Side-chain substitutions in a minibinder for adhesin protein E

The target is adhesin protein E (PE) from Canicola haemoglobinophilus.

Target sequence: MKKLGLIFSAILLSACAQQTTNDLKLSPPDIIKSGLIPLYQNSQEYIDTNSVQVDKSNKRLVHLDVVTNLSTAAFVYKEQPDTYAKSLRKHKTLNCENYILIHNQQTFYSEFWGEGLSTIKQAQPTQPTAIAKHSPLYTVGQVICEKLYRNW

Starting binder sequence: SELEREVGRLRLQLDIYIAFLKLAIAAAELRRRKRNANPNYTEADAARDFAKNFPGFPRGWGQPKGQRWLRRQIKKYRRKLRRAKRRLRAAQ

Here is the predicted structure of the unmutated complex.
Amino acid sequence: MKKLGLIFSAILLSACAQQTTNDLKLSPPDIIKSGLIPLYQNSQEYIDTNSVQVDKSNKRLVHLDVVTNLSTAAFVYKEQPDTYAKSLRKHKTLNCENYILIHNQQTFYSEFWGEGLSTIKQAQPTQPTAIAKHSPLYTVGQVICEKLYRNW
Amino acid sequence: SELEREVGRLRLQLDIYIAFLKLAIAAAELRRRKRNANPNYTEADAARDFAKNFPGFPRGWGQPKGQRWLRRQIKKYRRKLRRAKRRLRAAQ
């Protein structure tokens, strides 16, 4: 009797957990929000040109956000377990001298385009990355860094 | 001022799309030259060359439809930038 009840309960808990993680697919909007420029083919990753700021202490460093619209809801709000995120902002720092990208914090958002209710900032685990020449991100970096020097 | 920031933002967006179009044209030209030099040049060869020379670049942006899309973005942001610059001058 007890063994049968434990197996039944474990199966139900496993099914509920799987349904929660897989139940809510998202459809990001087709119209791209103003100021966001797609970076990669077939992904929902965008540079947010509204987020571009020169570092206050070092003019060779540029802060910028990469916005990702999620395809699957992320249940990441500790105080509101029924709330889910639709997008993610990754805060990056570009070094205009050597084109190394530092991956700072990331923040989930309840709306697409990195808008709405935000989570607590989380560290990104990625080590600093040398941006590949001729990539879209390298090209964006060149435009940003050239513009900054021209305006100084 | 808010209007000065808008002009700056629109210039940045325009310059990024122009830079993307330049890369898309270069990628299409590389493919054209390779195909012309080798009658046995396959789509698999083109994909390998593209990935090597333009890592992470959207391959569809090198195609005619993708280049037309990029040109439409450039035209759109040139218009927006002109309008924003006129508004800024009128406010000064």

All structures here are computed, so every effect on binding is a prediction rather than a measurement.

1. What happens when G8→Y and A19→I enter the binder's first helix together? Predicted affinity is much lower than for the parent, the best design so far and here the starting one. G8 has no steady target contact, A19 only grazes target T139 and V143, and the variant finds no reliable binding position. Added bulk may crowd the interface, but either substitution could be responsible.

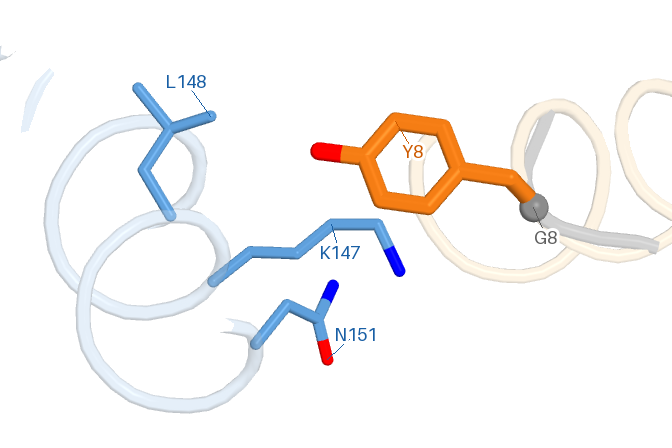
G8→Y overlaid on the parent's pose near target K147, L148 and N151, with the old side chain gray, the new one orange and target residues blue. The close-ups each come from a single predicted structure, whose polar contacts are dashed; the text goes by what most predictions agree on, which may be fewer bonds.

2. How does G62→S in the binder's loop fare? It is predicted to be deleterious. Neither residue makes steady contact with the target, so contacts do not explain the result. The loop may need a backbone shape that glycine adopts more easily.

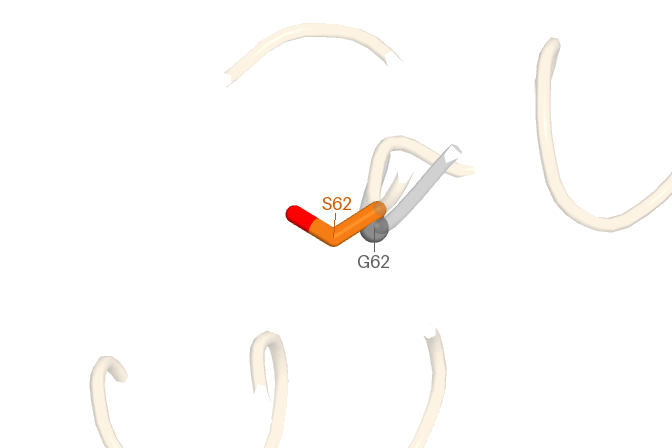
G62→S, with the old binder overlaid on the new pose and no target residue close enough to draw.

3. What comes of pairing F20→V in the binder's first helix with W61→Y in its loop? The modelled interaction gets stronger, and this variant becomes the parent. F20 lies against target I37, P136, T139 and V140, whereas V20 only brushes T139. W61 skims target P38, while Y61 rests on it and hydrogen-bonds to its backbone. The pose shifts: binder L12 gains target V143 and binder Q13 bonds to target N50, though binder I16 leaves target I37 and binder R11 nears the like-charged target K147. Better seating may outweigh the lost packing, but this step cannot apportion credit.

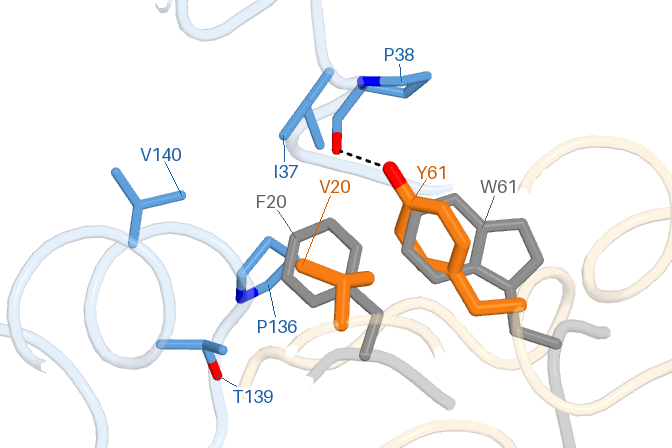
F20→V and W61→Y beside target I37, P38, P136, T139 and V140.

4. What does W69→E do in the binder's third helix? The variant underperforms in silico. W69 covers target I32 and P38, a nonpolar patch that the charged glutamate no longer holds and probably suits poorly. Also lost are binder D15's salt bridge to target K147, binder Y17's hydrogen bond to the target L36 backbone, and binder P58's contact with target Y40.

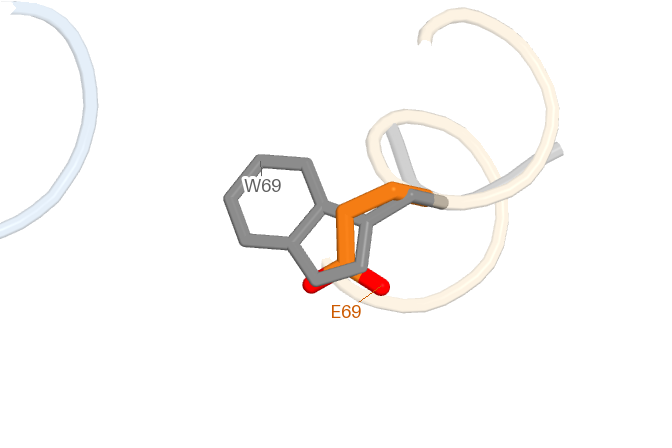
W69→E, with the old binder overlaid on the new pose and no target residue within drawing range.

5. What is the effect of Q13→F in the binder's first helix? Predicted affinity falls sharply. Q13 sits against target T49 and hydrogen-bonds to both T49 and N50, while the variant cannot be placed with confidence. Phenylalanine cannot make those bonds, and its rigid ring may fit the site badly.

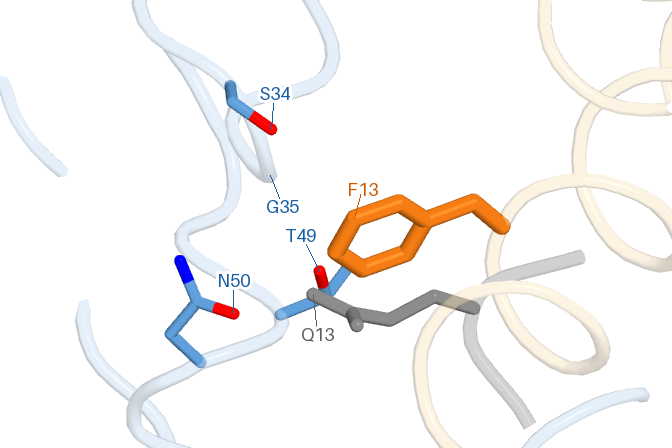
Q13→F near target S34, G35, T49 and N50.

6. And L12→N, one residue earlier in the binder? This is a far poorer predicted binder. L12 nestles against target V143, I144 and K147, and with asparagine no dependable pose emerges. The two residues are similar in size, which suggests that this surface needs leucine's hydrophobic character.

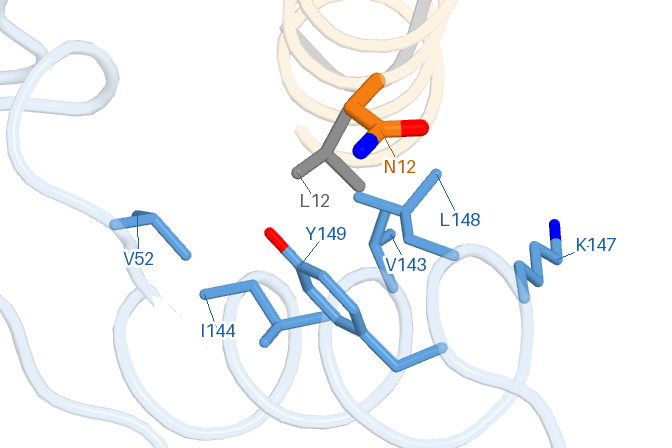
L12→N among target V52, V143, I144 and K147.

7. How does the binder's loop respond to P55→K with Y61→R? The pair is predicted to be strongly deleterious. In the parent, P55 lightly touches target A132, H134 and S135, and Y61 grips target P38 through packing and a backbone hydrogen bond. The variant has no convincing docking position. Trading rings for flexible, charged chains may loosen the loop, though the two effects cannot be separated.

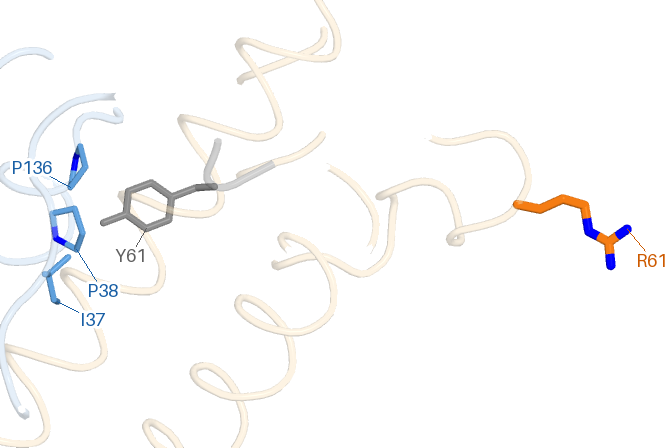
Y61→R overlaid on the parent's pose near target I37, P38 and P136.

8. What follows from A19→S in the binder's first helix? The modelled interaction gets weaker. Serine keeps alanine's glancing contact with target T139 and V143, and binder R11 is no longer close to target K147, which should if anything help. The contacts therefore give no clear cause; serine's lower helix propensity is one possibility.

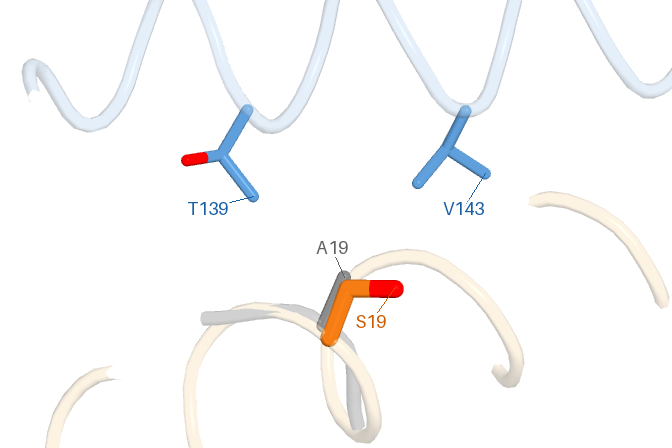
A19→S beside target T139 and V143.

9. Where does W69→F in the binder's third helix lead? Predicted affinity is lower. Phenylalanine still meets target I32 and P38, and binder K76 adds a hydrogen bond to target S34, so no lost contact accounts for the decline. Taken with step 4, it suggests that the patch prefers tryptophan's broad nonpolar face.

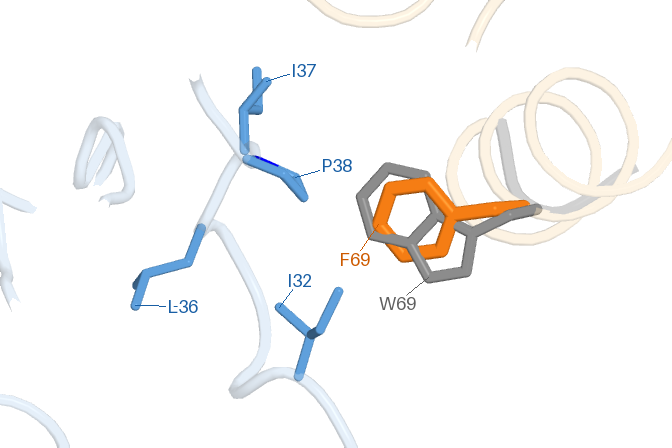
W69→F near target I32, L36, I37 and P38.

10. What if the binder takes V20→F in its first helix and F57→P in its loop? It underperforms badly in silico. Position 20 swaps a faint touch on target T139 for packing on I37, position 57 loses its hold on target P136, and the binder docks differently. Proline may distort the loop, but neither substitution is tested alone.

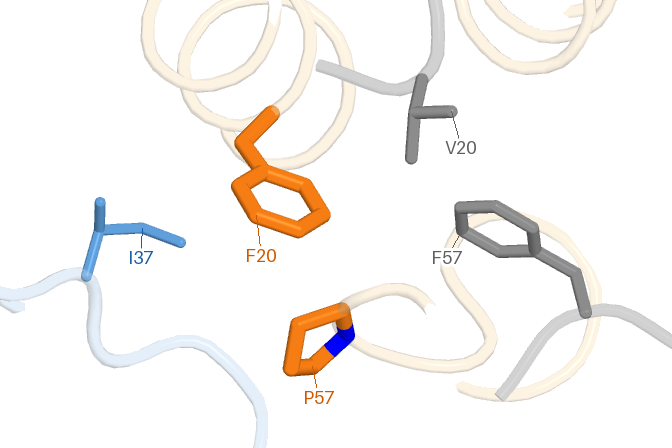
V20→F and F57→P, with the old binder overlaid on the new pose and target I37 drawn.

11. How do Y17→H and V20→K, both in the binder's first helix, play out? The modelled interaction gets much weaker. Y17 leans on target I37 and hydrogen-bonds to the backbone of target G35 and L36, while V20 just reaches target T139. The variant's placement is unreliable. Histidine may be too short for those bonds, lysine may put a charge in largely nonpolar surroundings, or both.

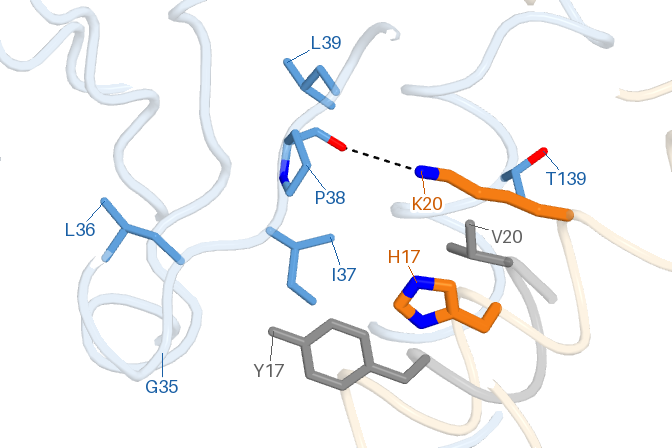
Y17→H and V20→K near target G35, L36, I37, P38, L39 and T139.

12. What about L12→P in the binder's first helix? Predicted affinity is far lower. Leucine's contacts with target V143, I144 and K147 vanish, as does the salt bridge from binder D15 to target K147. Proline lacks the backbone NH that a helix uses for hydrogen bonding, so it probably disturbs the helix as well as removing a hydrophobic anchor.

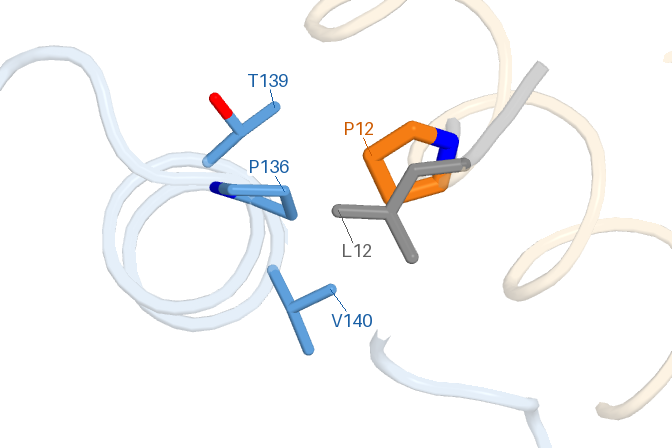
L12→P, with the old binder overlaid on the new pose near target P136, T139 and V140.

13. What does F57→M bring to the binder's loop? It is predicted to be beneficial and is carried forward in the new parent. Methionine lies against target P136 as phenylalanine does, and binder P55 now settles onto target H134. The slimmer, more flexible side chain may let the loop fit closer while keeping its nonpolar contact.

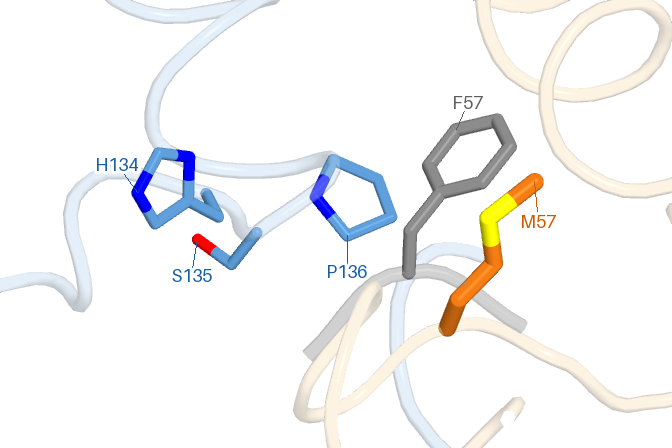
F57→M beside target H134, S135 and P136.

14. How does Y17→Q in the binder's first helix turn out? The result is a much poorer predicted binder. Y17 covers target I37 and hydrogen-bonds to the target L36 backbone, whereas the glutamine variant has no trustworthy pose. Glutamine can form hydrogen bonds too, but it probably lacks the reach and flat surface to do both jobs.

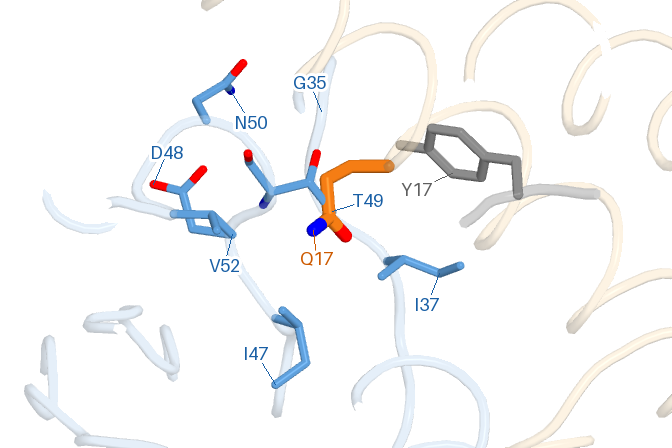
Y17→Q overlaid on the parent's pose near target G35, I37, T49 and N50.

15. What happens with Y61→W, which returns this binder loop position to its starting residue? The variant underperforms its parent in silico. Tryptophan spreads over target I37, P38 and P136 but gives up the hydrogen bond to the P38 backbone, and binder W69 loses target I37. That bond seems worth more than wider packing, suggesting that tyrosine contributes to the gain in step 3.

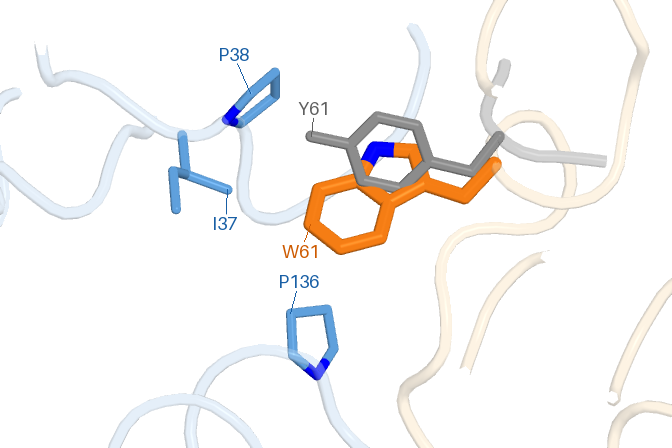
Y61→W against target I37, P38 and P136.

16. What results from L70→W in the binder's third helix? The substitution is predicted to be deleterious. L70 scarcely reaches target I37, while tryptophan presses on I37 and P38, and binder Y61 gains target P136. However, binder V20 and W69 both lose target I37, and binder Y17 loses its bond to the target L36 backbone. The large ring appears to displace more useful contacts.

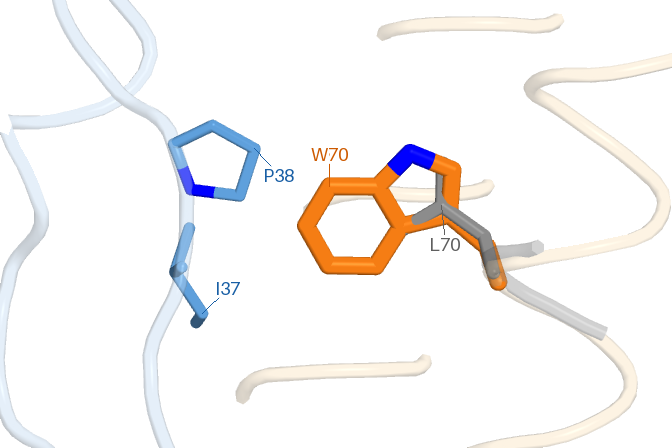
L70→W against target I37 and P38.

17. How do G8→L and R11→Q, early in the binder's first helix, compare with the parent? The pair is predicted to be neutral and is not kept. Leucine adds a contact with target N151 that glycine lacks, and position 11 has no steady partner before or after. Both probably lie at the rim of the interface, where such changes matter little.

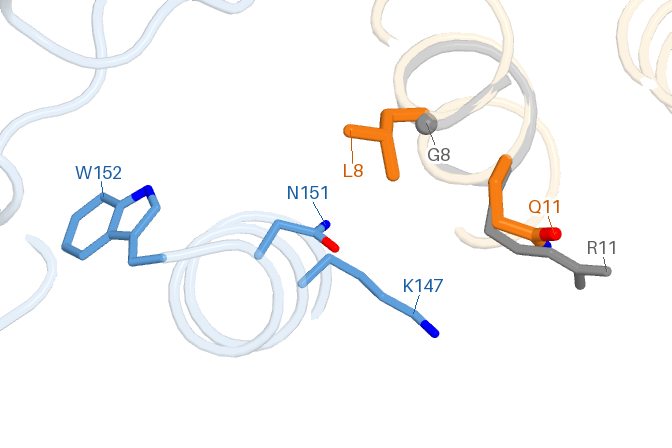
G8→L and R11→Q near target K147, N151 and W152.

18. What do Q13→M and V20→F do together in the binder's first helix? Predicted affinity is about the same, and the parent stays. Methionine trades hydrogen bonds with target T49 and N50 for packing on G35, I37 and T49. Position 20 keeps target L39, leaves I37 and gains P136, T139 and V140. As the pose shifts, binder L12 exchanges target V52 and I144 for T49, binder I16 moves from target T49 to I37, and binder L23 reaches target H134. The gains and losses may roughly cancel.

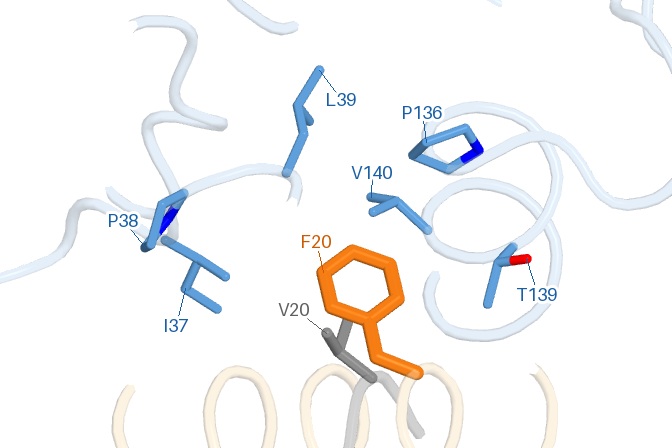
V20→F among target I37, P38, L39, P136, T139 and V140.

The best design overall comes from step 13 and carries F20→V, F57→M and W61→Y. It is a far better predicted binder than the starting design, with a confidently modelled interface.

Final binder sequence: SELEREVGRLRLQLDIYIAVLKLAIAAAELRRRKRNANPNYTEADAARDFAKNFPGMPRGYGQPKGQRWLRRQIKKYRRKLRRAKRRLRAAQ

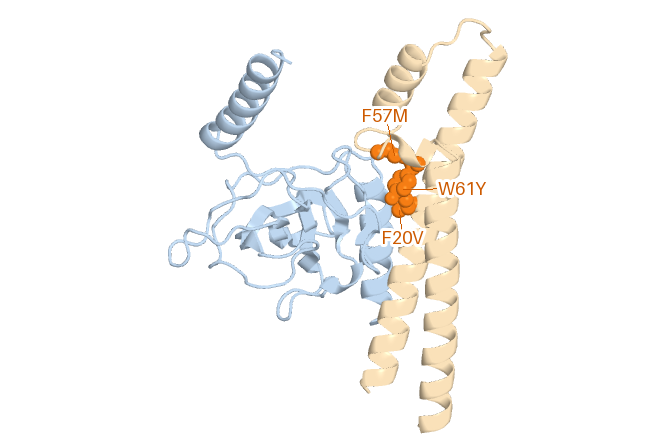
The final complex, with the target pale blue, the binder pale orange and side chains that differ from the start as orange spheres.

The predictions favor a binder with hydrophobic L12 and I16 against the target helix bearing V140, V143 and I144, and with nonpolar V20 against target I37 and L39. They favor Q13 for hydrogen bonds to target T49 and N50, although methionine is tolerated alongside F20. Tyrosines suit binder positions 17 and 61, each combining packing with a hydrogen bond to the backbone of the target's L36–P38 strand. Flexible, nonpolar M57 suits target P136, and broad W69 suits target I32, I37 and P38.

The same predictions argue against asparagine or proline at binder position 12, phenylalanine at 13, glutamine at 17, a charge or smaller ring at 69, and serine in place of A19 or G62. They also discourage tryptophan at 61 or 70, where extra packing comes at the cost of hydrogen bonds to the target's backbone.